# Fitting an antibody to a charged helical surface

A surface that mixes charged and hydrophobic side chains poses a chemical problem: a binder must cover the greasy patches while replacing the hydrogen bonds that polar groups lose when water is displaced. This largely helical site, on an NR LBD domain-containing protein from *Caenorhabditis remanei*, sets acids and bases beside leucines and valine.

Target sequence: MLTATAPTVVPEEQYGEVKGKLRSLAILKKHPRAFLPELEMFLKAVEMIYSTAETLRQSAATKENTEQIKALMLRSSCYEDILVRVVLGGEKLVDVLGKNSKYRKNCI

Starting antibody Fv: VH: QVQLQESGPGLVKPSETLSLTCAVSGHSISSIYHWGWIRQPPGRGLEWIGSISLSGSTFTNPSLKSRATISVDTSKNQFSLKLNSVTAADTAVYYCARDHLLDFEKRYWGQGTLVTVSS VL: DIQLTQSPSFLSASVGDRVTIICRASQGIYDNLAWYQQKPGKAPKLLIYAADKLQSGVPSRFSGSGSGTEFTLTISSLQPEDFATYYCQQGYKLPLTFGQGTKVEIK

Predicted structure:
């Protein structure tokens, strides 16, 4: 039920579909390198972010919930990029998070 | 509806820099997607060039080593490819794409633009 | 790099035929395989992701199967609009790589 003054809702496609992210996480967790002990914190953080966003998505479609989902998806982007480098790229986490790493400065 | 449109010179001289821009409409480039480039030499297969995220990560095919630079301009809702020191082997149709390296179902391709490298 | 080899490279078939295309990976990639269709002069279009999942809007005559190193794209009843080149693509390791393609022609 929407009113004439309903908040603008950003299409899920523009901030990354929460369902698509959950599906991608399930695929990623089948990857052997996703079980590296040093990645446990990052996988749990991403999983928590996606689960929180899915709970909000299933709630009322308010401007507040939509903005929170967008913020959560953008926050997860940093962790996702770290996971791409280590899991798909075969890089070592210590090298990815090195002294001048943008991930250390901007995401963590 | 998202639209991706490549632009740039169709002819580039050997040893110069190939420079392409992808204009994104109907969708904010300030999102969690990776924005990427793929090329296809005439009559041949597809080659992933690389992708960039707004978290500042660039992911580039080692075959292109440091010759390829992907950048983003959020104020213009555009992203770009520069490929240095081109040769005839770089002649191809270049596609920009809305991408995600962990989620292939989200890839959406531009129309492609032919770039010919010749004297 | 993970090499993907498709077979056959070329096939000719009649409308209504069942068509099968195979993609073999040089190492195990679990289910990290996508199938694309490319028509002449057009960008590739995603058909199948995660080896066997049908992309939204793709006709159900397309299906995928396989895991590990061998994957199959099946078209259950070939239609005139299915004349195209088909590519597999792996997303298990960077760099992302594509198969060399399978050109399907209608008899």
């Amino acid at each position: 039920m929407l009113t004439a003054t309903a908040p603008t809702v950003v299409p899920e496609e523009q901030y990354g579909e929460v369902k698509g992210k959950l599906r991608s996480l399930a695929i990623l967790k089948k990857h052997p390198r996703a079980f590296l002990p040093e990645l446990e914190m990052f996988l749990k953080a991403v999983e928590m972010i996606y689960s929180t966003a899915e709970t909000l998505r299933q709630s009322a479609a308010t401007k507040e919930n939509t903005e929170q989902i967008k913020a959560l998806m953008l926050r997860s982007s940093c962790y996702e990029d770290i996971l791409v480098r280590v899991v798909l790229g075969g890089e070592k986490l210590v090298d990815v998070l090195g002294k001048n790493s943008k991930y250390r400065k901007n995401c963590i | 509806q998202v639209q991706l449109q490549e632009s740039g010179p169709g002819l580039v001289k050997p040893s110069e820099t190939l420079s392409l821009t992808c204009a994104v409409s109907g969708h904010s480039i300030s999102s969690i997607y990776h924005w990427g480039w793929i090329r296809q030499p005439p009559g041949r297969g597809l080659e992933w060039i690389g992708s960039i995220s707004l978290s500042g990560s660039t992911f580039t095919n080692p075959s292109l080593k440091s010759r390829a630079t992907i950048s983003v301009d959020t104020s213009k809702n555009q992203f770009s490819l520069k490929l240095n020191s081109v040769t005839a082997a770089d002649t191809a149709v270049y596609y920009c794409a809305r991408d995600h390296l962990l989620d292939f179902e989200k890839r959406y391709w531009g129309q492609g633009t032919l770039v010919t490298v010749s004297s | 790099d993970i090499q993907l080899t498709q077979s056959p490279s070329f096939l000719s078939a009649s409308v209504g035929d069942r068509v099968t295309i195979i993609c073999r990976a040089s190492q195990g990639i679990y289910d990290n395989l996508a199938w694309y269709q490319q028509k002449p002069g057009k960008a590739p279009k995603l058909l199948i992701y995660a080896a066997d999942k049908l992309q939204s809007g793709v006709p159900s005559r397309f299906s995928g199967s396989g895991s590990g190193t061998e994957f199959t794209l099946t078209i259950s009843s070939l239609q005139p609009e299915d004349f195209a080149t088909y590519y597999c693509q792996q997303g298990y390791k960077l760099p992302l790589t594509f198969g060399q393609g399978t050109k399907v022609e209608i008899k």

All structures and binding outcomes here were predicted by computation, and none was measured. Numbering runs sequentially along each chain. Residues marked VH or VL are the binder's, and the rest are the target's. Each candidate was compared with the working design, the best one up to that point.

## The heavy-chain loops

The first candidate carried VH Phe59Tyr, changing a CDR-H2 ring that lay against Asp81, Val84 and Arg85. It came out behind in the prediction and was dropped. The tyrosine kept that packing and added a hydrogen bond to Asp81. That acid already had several partners, so another may not have repaid the cost of desolvating a hydroxyl.

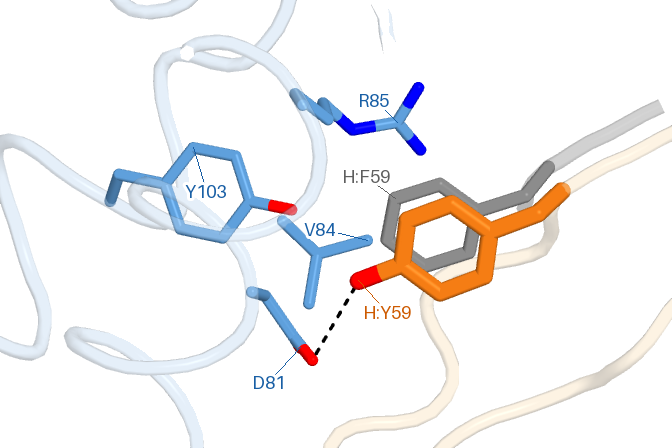
VH Phe59Tyr beside Asp81, Val84 and Arg85, with the old side chain gray, the new one orange and target residues blue. Only one of the repeated predictions is pictured each time, with dashes for its possible hydrogen bonds; the description keeps to bonds found in a majority of the models.

In VH Glu105Gln + VL Lys93Thr, the glutamate had formed a salt bridge with Arg23, while the lysine only grazed Leu88. The pair was predicted to be tolerated, without gain, and was not kept. VH Gln105 found no lasting partner, and VL Thr93 brushed Arg33 and Leu88. The salt bridge therefore seemed dispensable.

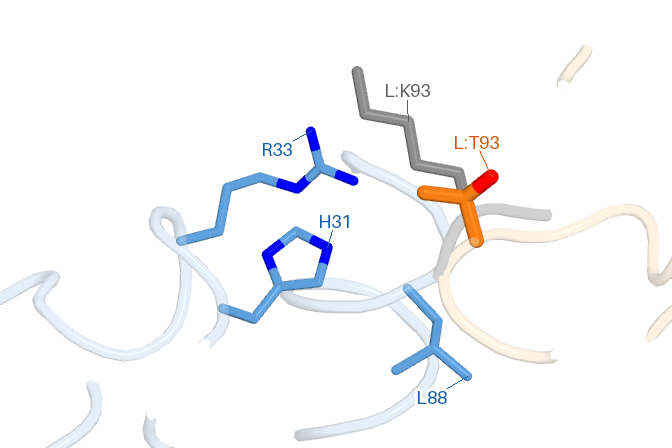
VL Lys93Thr near His31, Arg33 and Leu88.

VH Ser53Tyr + VH Asp103Ser replaced two hydrogen-bonding residues, the serine paired with Asp81 and the aspartate with Ser24. This candidate underperformed badly in silico, and no reliable binding mode emerged. A tyrosine may have crowded the space around Asp81, but the two mutations could not be judged separately.

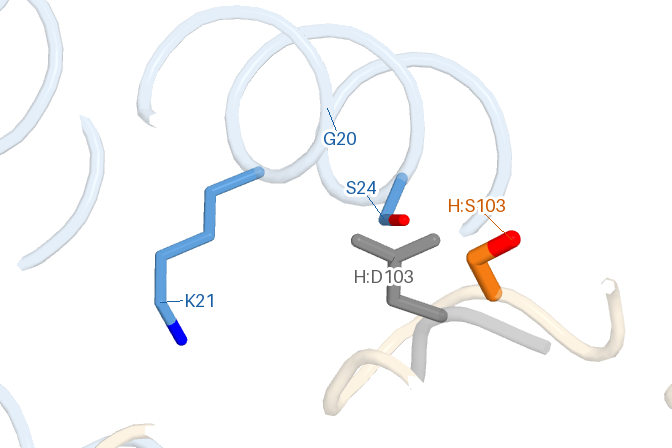
VH Asp103Ser near Gly20, Lys21 and Ser24.

VH Lys106Met altered a CDR-H3 residue that made only glancing contact with Glu17 and Gly20. It was predicted to be severely damaging, and the antibody could no longer be placed with confidence. Such faint contacts did not explain the result, though the charge may have supported the loop or attracted Glu17 from a distance.

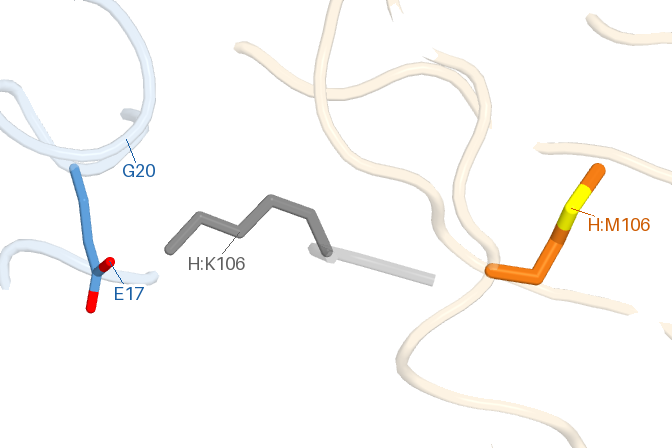
VH Lys106Met, overlaid on the working design's pose, near Glu17 and Gly20.

## CDR-H1, CDR-H2 and their surroundings

VH His27Lys + VH Ser55Lys changed a histidine at the fringe of Glu13 and a serine hydrogen-bonded to Asp81. The combination was far inferior by the score. VH Lys27 gained a salt bridge with Glu13, but VH Lys55 left Asp81 and merely skimmed Leu74, Ser77 and Lys102. Contacts elsewhere with Lys21, Leu88 and Lys102 were also lost. Possibly the long lysine could not fit where serine had sat.

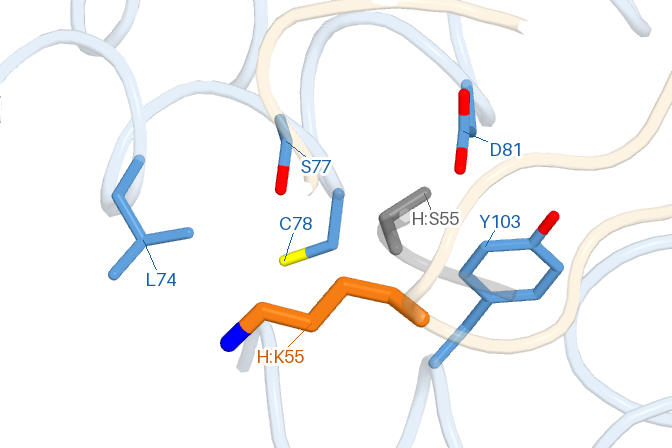
VH Ser55Lys near Leu74, Ser77 and Asp81.

VH Ser55Asp changed the same partner of Asp81 on its own. It was expected to hurt greatly and gave no dependable pose. Aspartate would replace a hydrogen-bond donor with a negative charge beside another acid. Both substitutions at this position were consistent with a need for a small, neutral donor.

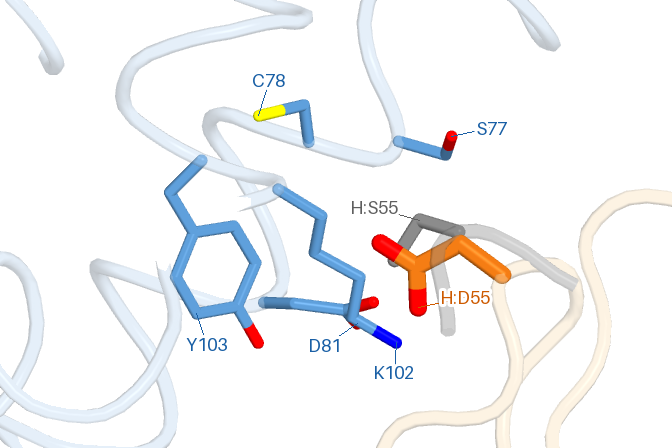
VH Ser55Asp near Asp81, Lys102 and Tyr103.

In VH Gly26Ala + VH Thr58Ser, the glycine had no persistent target contact, and the threonine bonded to Arg85 through its backbone. The candidate came out level in the prediction, so the working design stayed. VH Ala26 remained clear of the target and VH Ser58 kept the bond, although VH Ile32 stopped packing on Lys21. A backbone bond can survive a side-chain swap, which probably explained the tolerance.

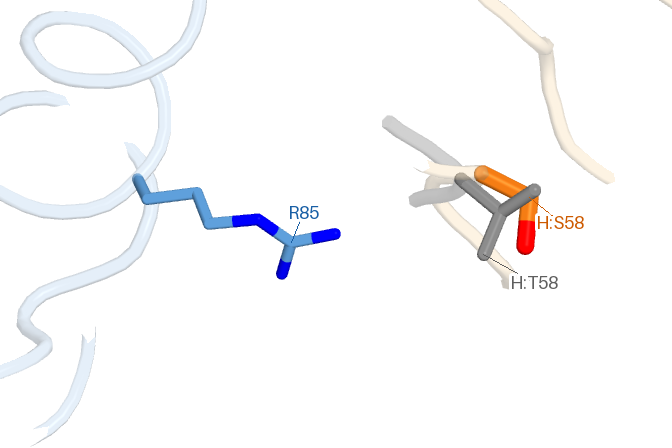
VH Thr58Ser beside Arg85.

VH Tyr33Phe + VH Phe59Met changed a tyrosine with no regular target partner and the ring covering Asp81, Val84 and Arg85. Together they fell far behind in the prediction. VH Phe33 packed on Glu17, which also gained a salt bridge from VH Arg98. However, VH Met59 covered only Val84 and Arg85, and VH Ser57 switched its hydrogen bond from Asp81 to Arg85. Weaker support around Asp81 was a plausible cause, though neither mutation was isolated.

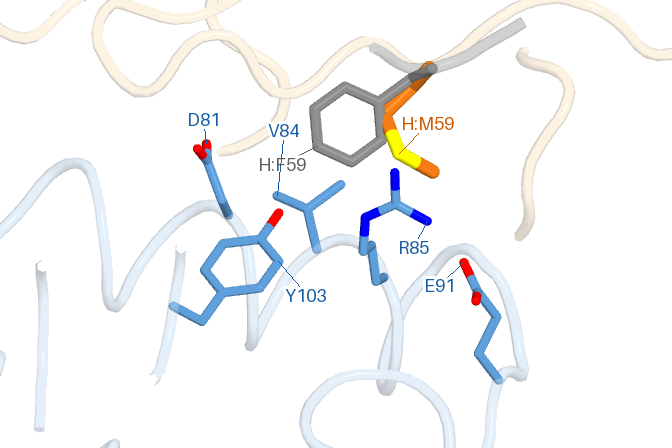
VH Phe59Met near Asp81, Val84 and Arg85.

The next candidate was VH Ile32Lys + VL Gly91Ala. The isoleucine had rested on Lys21 and Met73, and the glycine lay just within reach of Leu88. The pair was predicted to be highly damaging. VH Lys32 kept the packing and added a backbone bond to Lys21, while VL Ala91 still only grazed Leu88. CDR-H3, however, lost contacts with Val84 and Leu88. Either a positive charge near Lys21 or a methyl group wedged against CDR-H3 might have been responsible.

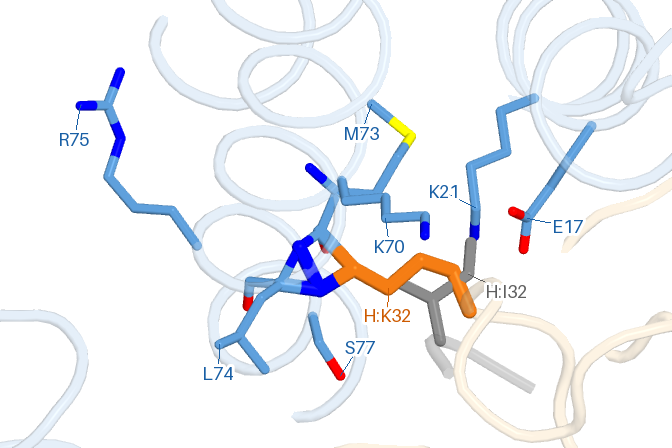
VH Ile32Lys near Glu17, Lys21 and Met73.

VH Phe59His put another ring in the position over Asp81, Val84 and Arg85. It underperformed by a wide margin in silico, with no trustworthy placement on the target. Histidine is smaller and more polar than phenylalanine. Alongside the tyrosine and methionine results, this suggested a preference for a flat, wholly nonpolar side chain.

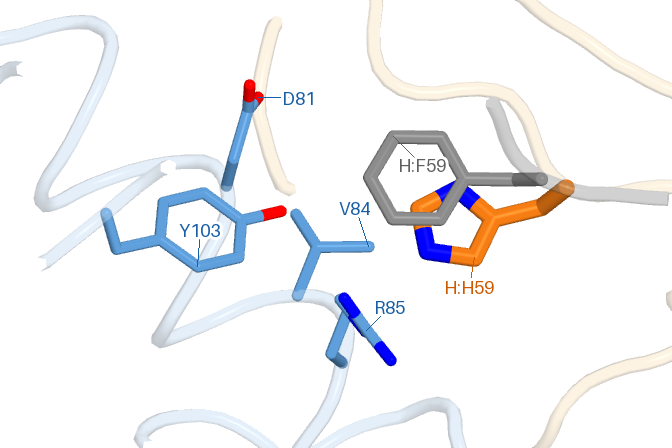
VH Phe59His near Asp81, Val84 and Arg85.

VH Gly26Gln added a polar side chain where glycine had made no stable contact. It was expected neither to help nor to hurt, and was set aside. Like alanine before it, glutamine did not engage the target, so this position probably lay outside the interface.

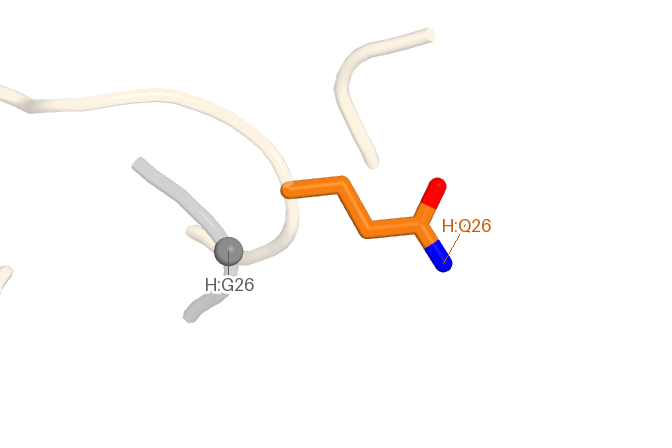
VH Gly26Gln, with no target residue close enough to be drawn.

## CDR-L1 and CDR-H3 around Leu28

VL Tyr30Leu + VL Asn32Arg replaced a tyrosine packed on Pro32 and an asparagine that lightly touched Ile27. The pair outperformed the starting antibody in silico and became the working design. VL Leu30 packed on Lys30, while VL Arg32 made faint contacts with Ile27, Leu28, His31 and Leu88. Arginine's longer reach may have improved the fit, but the credit could not be divided between the mutations.

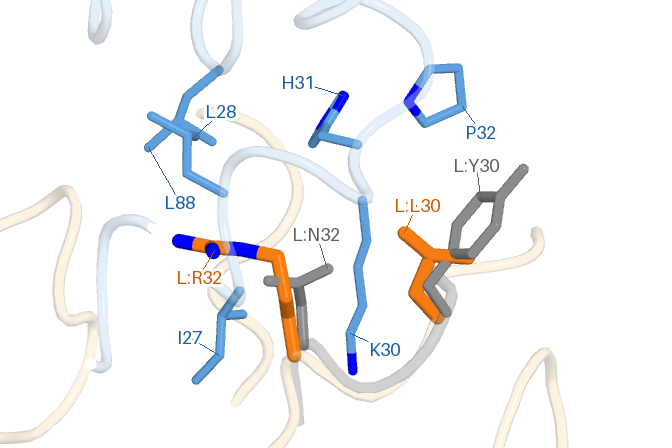
VL Tyr30Leu + VL Asn32Arg near Ile27, Leu28, Lys30, His31 and Pro32.

VH Leu102Tyr enlarged a CDR-H3 residue that had packed on Leu28, Glu80, Val84 and Leu88. It was predicted to be advantageous and was carried forward with the two VL mutations. The ring lay against Ser24, Leu25, Leu28 and Val84, and the tyrosine hydrogen-bonded to Tyr50. The pose shifted, adding contacts with Glu17 and Ile27 while giving up hydrogen bonds that included VH His34 to Asp81. Tyrosine likely suited this pocket because it offered both a broad nonpolar face and a hydroxyl that could reach a partner.

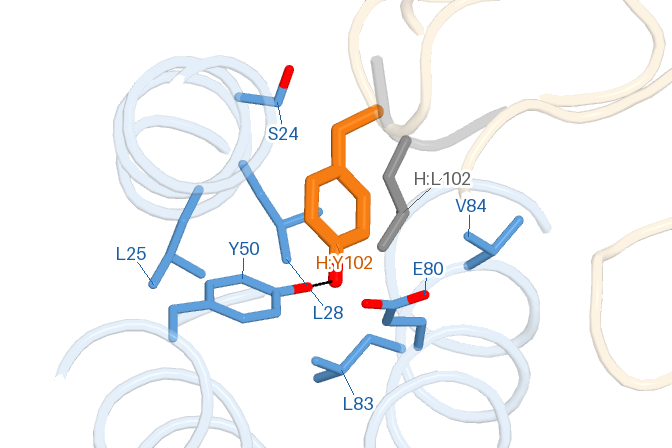
VH Leu102Tyr among Ser24, Leu25, Leu28, Tyr50 and Val84.

## The Asp81 and Lys21 regions

VH Ser57Arg replaced a serine that now hydrogen-bonded to Asp81, Lys102 and Tyr103. It was inferior by the score and was discarded. The arginine packed on Asp81 and Tyr103 but kept only the bond to Tyr103. It also sat close to Arg85, which lost its backbone bond from VH Thr58. Repulsion between the two arginines probably compounded the loss of hydrogen bonds.

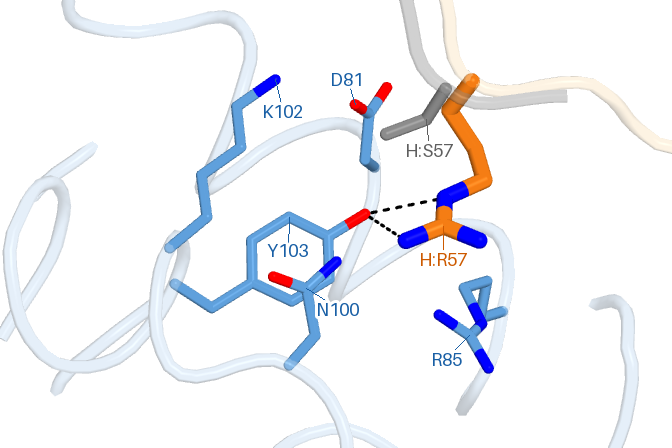
VH Ser57Arg near Asp81, Arg85, Lys102 and Tyr103.

VH Ile32Gly removed a side chain that packed on Glu17 and Lys21, at a position whose backbone bonded to Glu17. The mutation was predicted to be tolerated but brought no advantage, and was not adopted. The pose moved, with VH Gly32 making a backbone bond to Lys21 and CDR-H2 gaining contacts with Met73 and Ser77. Meanwhile, VH Tyr102 lost Leu25 and Tyr50. These gains and losses may have cancelled.

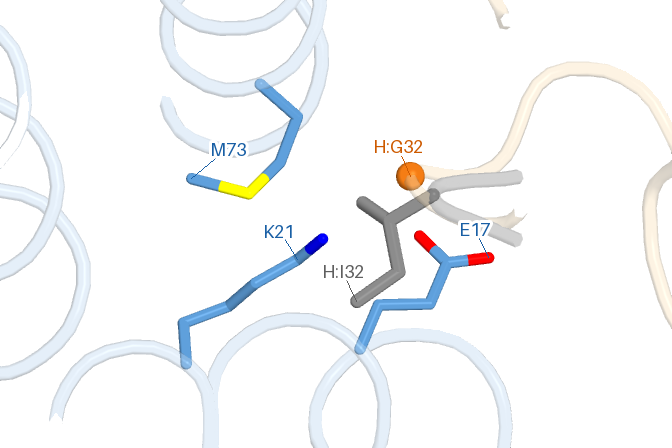
VH Ile32Gly near Glu17, Lys21 and Met73.

## What the predictions favor

The best design combined VL Tyr30Leu + VL Asn32Arg + VH Leu102Tyr. It came out ahead of the starting antibody in the prediction, with a confidently modelled interface.

Final sequence: VH: QVQLQESGPGLVKPSETLSLTCAVSGHSISSIYHWGWIRQPPGRGLEWIGSISLSGSTFTNPSLKSRATISVDTSKNQFSLKLNSVTAADTAVYYCARDHLYDFEKRYWGQGTLVTVSS VL: DIQLTQSPSFLSASVGDRVTIICRASQGILDRLAWYQQKPGKAPKLLIYAADKLQSGVPSRFSGSGSGTEFTLTISSLQPEDFATYYCQQGYKLPLTFGQGTKVEIK

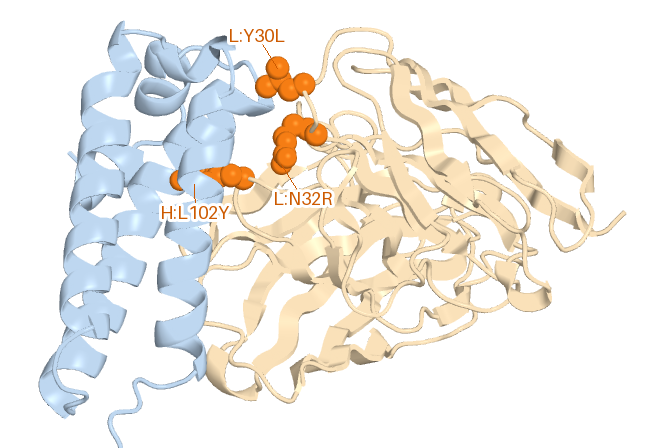
The final complex, with the target pale blue, the binder pale orange and side chains that differ from the start shown as orange spheres.

Around Asp81, the predictions favored small, neutral hydrogen-bond donors at VH 53, 55 and 57, with phenylalanine at VH 59 covering Val84 and Arg85. In the pocket lined by Leu25, Leu28 and Val84, they favored tyrosine at VH 102, reaching to Tyr50. VH Phe104 and VL Leu94 covered Leu88 in the final model, and VL Tyr92 held His31 and Pro32, although these three were never varied. VL Leu30 and VL Arg32 were favored as a pair.

VH 26, 58 and 105 accepted the substitutions tried, and VH 32 accepted glycine. The predictions argued against bulky or charged replacements for the serines around Asp81, a more polar ring at VH 59, and trading VH Lys106 for methionine.